A nanobody against a BsuPI domain-containing protein

The target was an intracellular proteinase inhibitor BsuPI domain-containing protein, possibly a single domain of it.

Target sequence: MALVGTLDLLTNPDRVSFAFTVENDGDEPVTLSFRDARTADFVVLDGEDERWRWSDEKVFAQMLRSTELVPGDAVTYDGEWSEPEPGTYTAVAILEAEELDCEARAAFSV

Starting nanobody (VHH): EVQLVESGGGLVQPGRSLTLSCAASGFTGPIHYAGWYRQAPGKQRELVAAILLDRTYYADSVKGRFTISRDNAKNSIYLQMNSLRPEDTALYYCAANSSGSSGNFQYWGQGTQVTVSS

The site lay mostly on beta strands, around target L10, which met binder L47, A50, L52, Y57 and F105. The target's acidic D8 and D78 lay nearby. Numbering is sequential along each chain and follows no antibody scheme.

All structures and effects on binding were computed predictions, and none was measured. Each variant carried mutations in the nanobody and was compared with its parent, the best design up to that point.

Variant 1. Y33->K, L53->S, R55->N and Y57->E were made together. Y33 had rested on target D8, which L53 grazed. R55 had met target T76 and formed a salt bridge with D78, while Y57 had covered target L10 and hydrogen-bonded to R15. Predicted binding was stronger, and this became the parent. K33 now hydrogen-bonded to the target L9 backbone, N55 to target D78, and E57, still against L10, to target S17. S53 made only glancing contact. The new backbone bond may have helped, but this comparison could not apportion credit.

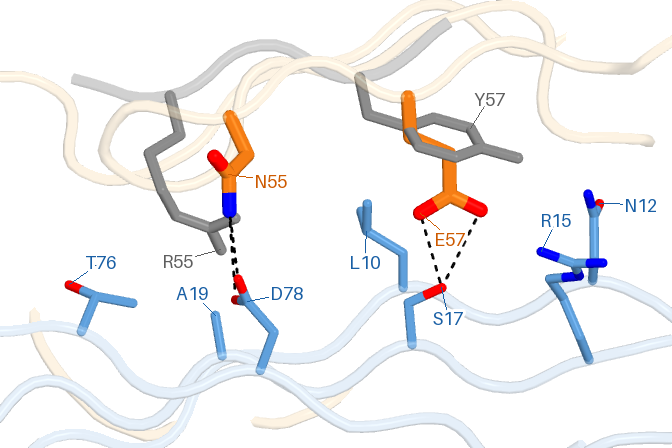
Y57->E and R55->N near target L10, S17 and D78, with old side chains gray, new ones orange and target residues blue. Dashes in these pictures mark polar contacts in a single prediction; some don't hold up in repeat predictions, and the text doesn't count them.

Variant 2. K33->I and E57->I replaced the side chains bonded to the target's L9 backbone and S17. A large predicted loss followed, and the nanobody could not be placed reliably. Isoleucine's side chain forms no hydrogen bonds, which may have mattered at either position.

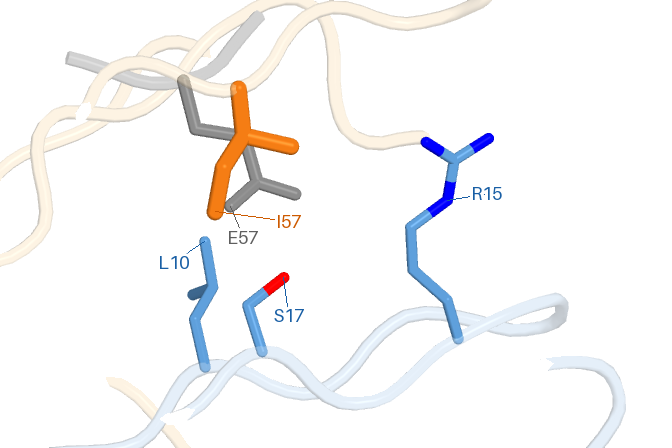
E57->I beside target L10, R15 and S17.

Variant 3. A50->V, L52->I, S53->G and G103->N came next. A50 and L52 had lain against target L10, with L52 also reaching D8 and A19; S53 and G103 had only brushed the target. Predicted binding was much weaker, with no dependable pose. Beta-branched side chains may have fitted poorly around L10, or asparagine may have needed more room than glycine.

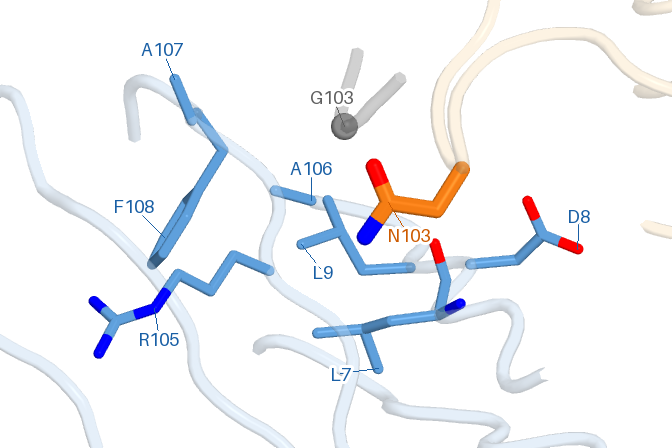
G103->N laid onto the parent's pose, near target L9, A106 and F108.

Variant 4. N55->R restored the starting residue where asparagine had hydrogen-bonded to target D78. The result was a predicted gain and a new parent. R55 formed a salt bridge with D78, suggesting that this carboxylate was better served by a positive partner than a neutral amide.

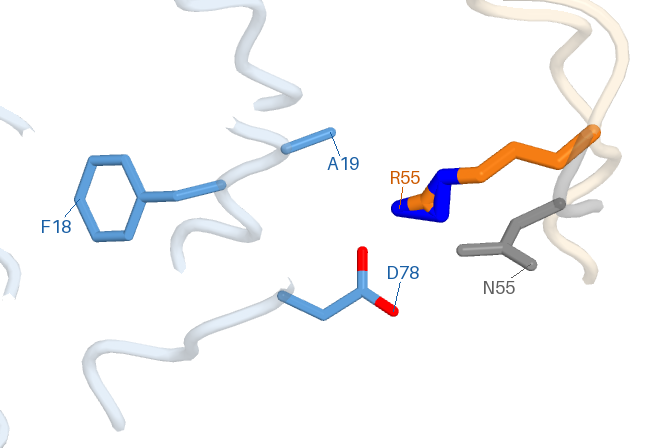
N55->R beside target A19 and D78.

Variant 5. K33->E reversed the charge of the residue bonded to the target L9 backbone. The predicted loss was large, and no reliable complex emerged. Glutamate cannot donate lysine's hydrogen bond and was probably also repelled by target D8.

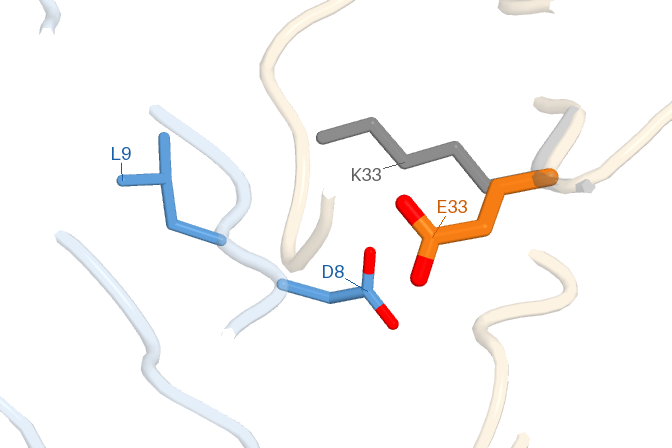
K33->E laid onto the parent's pose, beside target D8 and L9.

Variant 6. R55->S, Y58->T, G103->D and F105->L were combined. R55 had paired with target D78 and F105 had pressed on target L10, while the other two made faint contact. Binding was predicted to be far weaker, and the pose was uncertain. Giving up the salt bridge plausibly contributed, as might shrinking the cover over L10.

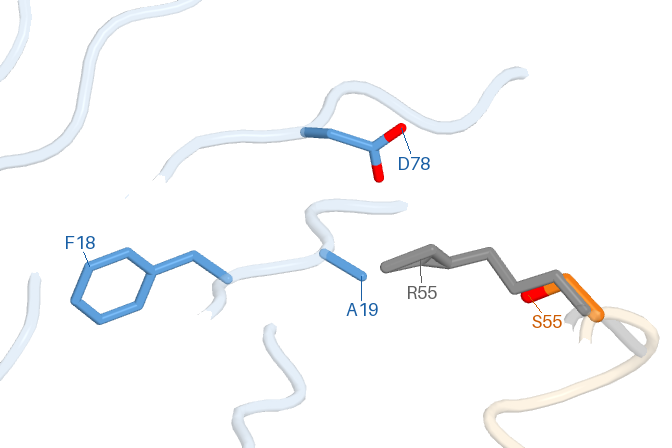
R55->S laid onto the parent's pose, near target A19 and D78.

Variant 7. E57->W changed a residue lying on target L10, and N104->K one that touched target F108 and bonded to the S109 backbone. The pair brought a large predicted loss. No trustworthy pose was available to show whether the indole's bulk or the added charge was responsible.

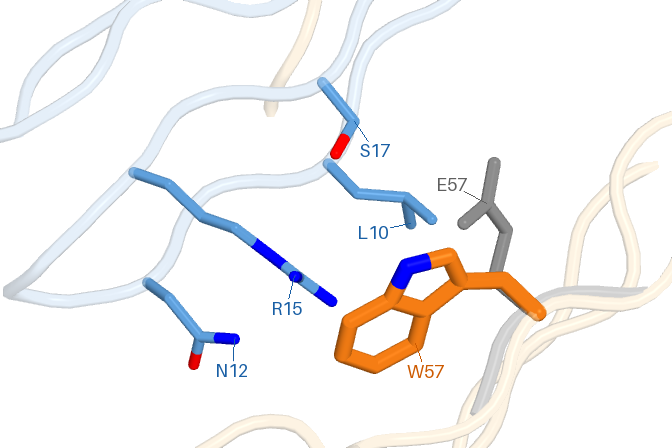
E57->W laid onto the parent's pose, near target L10, R15 and S17.

Variant 8. E57->A shortened a side chain on target L10, while G103->D put an acid where glycine had skimmed target L9, A106 and A107. Predicted binding fell sharply, leaving no well-defined complex. A carboxylate may have been costly among those nonpolar residues, although lost packing at position 57 could also have counted.

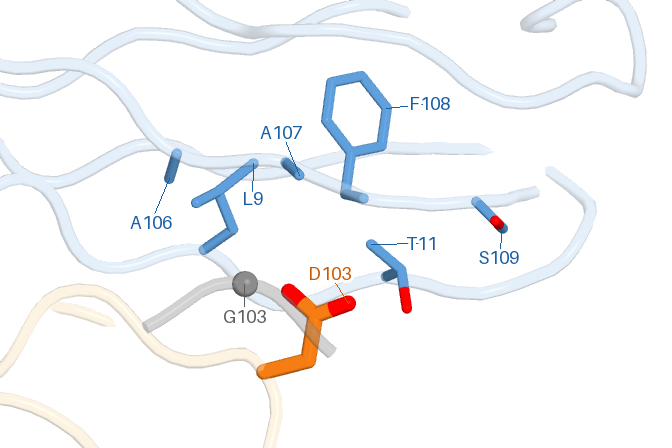
G103->D near target L9, A106 and A107.

Variant 9. K33->L substituted a hydrophobic side chain for the lysine bonded to the target L9 backbone. Predicted binding was much weaker. L33 rested on target D8 and the pose shifted. Binder L52 and R55 gained packing, but H32, Y37 and Q44 lost contacts with target D8, T11 and P13, respectively. As with glutamate, the missing amino group was the likely cause.

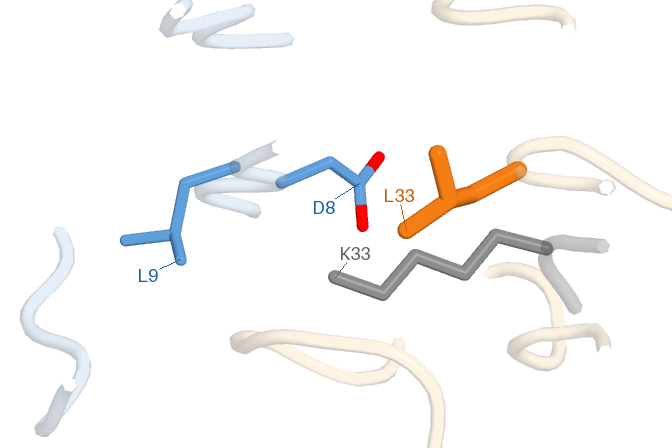
K33->L beside target D8 and L9.

Variant 10. H32->N, Y58->P, G103->L and N104->S were introduced together. H32 had hydrogen-bonded to target D8 and N104 to the target S109 backbone; Y58 and G103 had touched only lightly. This was a large predicted loss, without a credible pose. Proline may have distorted the binder's strand, or leucine may have crowded the interface.

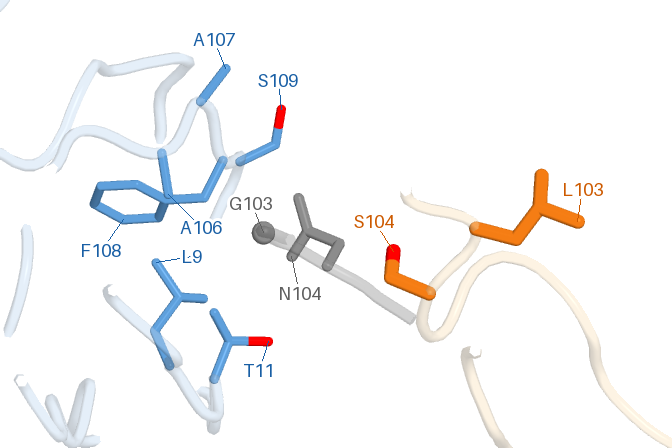
N104->S and G103->L laid onto the parent's pose, near target L9, F108 and S109.

Variant 11. H32->E and K33->W replaced the partners of target D8 and L9, accompanied by S53->H and G103->Y at positions with little or no contact. Predicted binding dropped steeply, and the nanobody's placement was unclear. An acid near D8, loss of the lysine and added ring bulk were all possible causes.

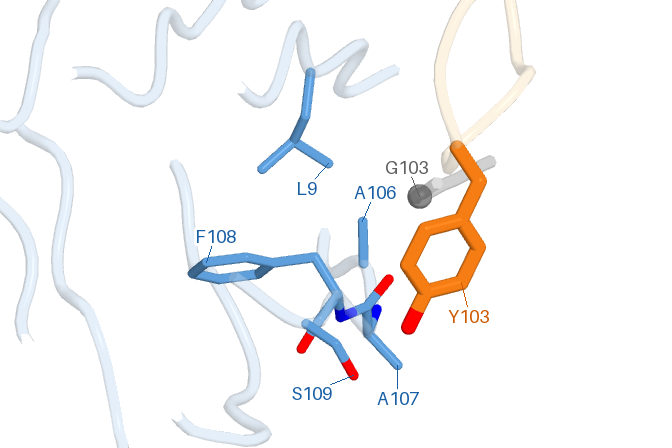
G103->Y near target L9, A106 and F108.

Variant 12. A50->M, R55->W, G103->Y and N104->Q altered residues that had met target L10, paired with D78, grazed L9 and lain on F108, respectively. The outcome was a large predicted loss with no reliable arrangement of the chains. Bulkier side chains may have obstructed approach, and tryptophan could not supply the salt bridge.

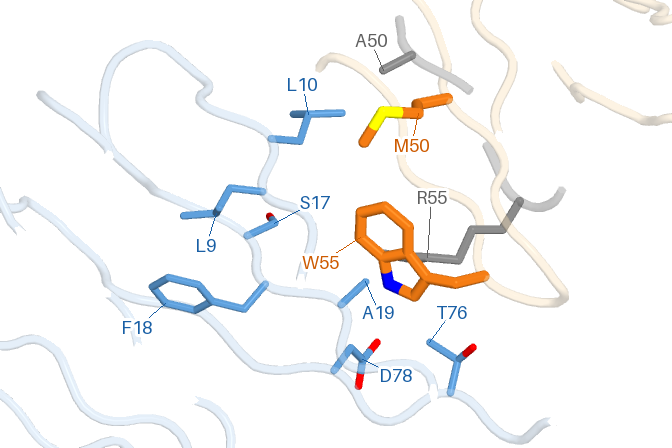
R55->W and A50->M near target L10, T76 and D78.

Variant 13. K33->R and N104->E changed the residues bonded to the target backbone at L9 and S109, while Y58->R and G103->A changed marginal contacts. Predicted binding was far weaker. With no dependable structure, the contacts offered no explanation, but keeping a positive charge at position 33 was not enough in this combination.

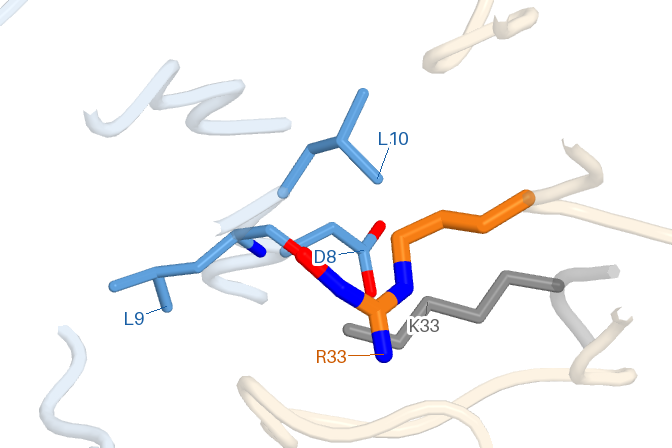
K33->R beside target D8, L9 and L10.

Variant 14. S53->L and E57->Y restored two starting residues, where serine had lacked steady contact and glutamate had lain on target L10. Predicted binding was essentially unchanged, so the parent stayed. L53 brushed target D8, T21 and T76, and Y57 took over the L10 contact. This variant differed from the start only by Y33->K, which pointed to the lysine as the main source of the parent's advantage.

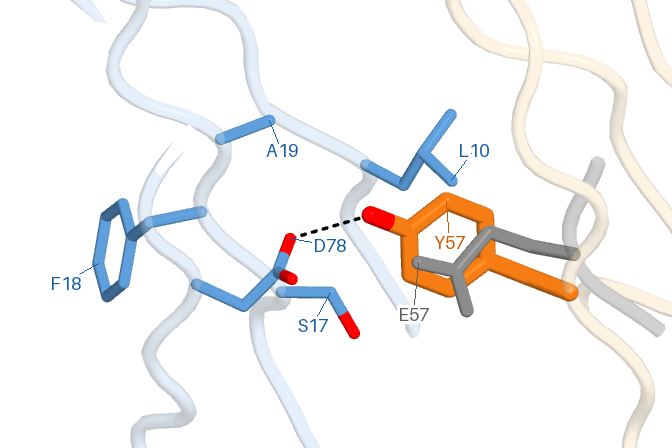
E57->Y near target L10, S17 and D78.

Variant 15. E57->Y was paired with N104->T. E57 had touched target L10, and N104 had held target F108 and the S109 backbone. A predicted gain made this the parent. In a shifted pose, Y57 covered L10 and hydrogen-bonded to target D78, while T104 lay on target L9. K33 exchanged its backbone bond for a salt bridge with target D8, which H32 released, and binder S102 bonded to the target L7 backbone. Since tyrosine had brought no gain alongside L53, threonine may have driven the shift, although it was never tried alone.

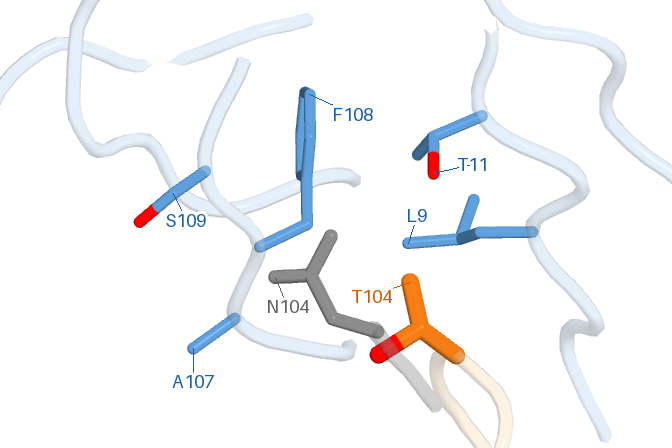
N104->T near target L9, F108 and S109.

Variant 16. H32->R changed a residue that no longer had a steady target partner. Predicted binding stayed about the same, and the parent was retained. Arginine found no lasting contact either, presumably because the position now lay outside the interface.

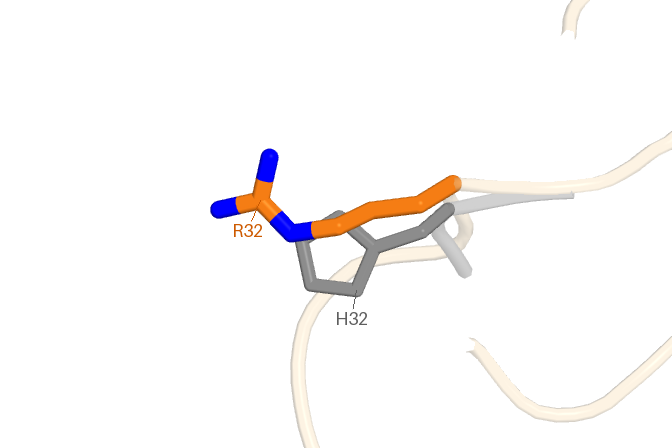
H32->R, with no target residue close enough to be drawn.

The best design was variant 15, which differed from the start by Y33->K, L53->S and N104->T. Its predicted binding was far stronger than the start's, and its interface was modelled with moderate confidence.

Final sequence: EVQLVESGGGLVQPGRSLTLSCAASGFTGPIHKAGWYRQAPGKQRELVAAILSDRTYYADSVKGRFTISRDNAKNSIYLQMNSLRPEDTALYYCAANSSGSSGTFQYWGQGTQVTVSS

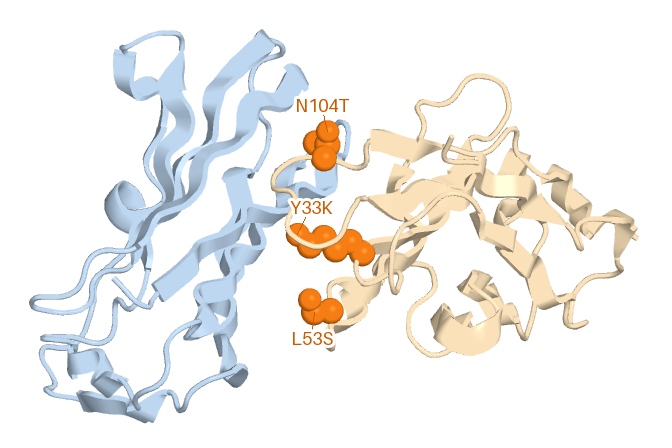
The final complex, with the target pale blue, the binder pale orange and side chains that differ from the start as orange spheres.

The predictions favored a nonpolar enclosure for target L10, built from binder L47, A50, L52, Y57 and F105, with a positive partner for each nearby acid: K33 for target D8 and R55 for target D78. In CDR3 they favored small residues close to the target strand, with S102 bonded to the target L7 backbone, G103 pairing backbone to backbone with L7 and L9, and T104 against L9. Framework Y37 and Q44 extended the interface to target T11 and P13. Position 53 appeared to accept serine or leucine, and position 32, in the final pose, histidine or arginine.

The clearest things to avoid were an acidic or hydrophobic replacement for K33 and the loss of arginine at position 55. Every variant that replaced G103 or enlarged A50 also suffered a large predicted loss, always alongside other mutations, so keeping both small was the more tentative preference.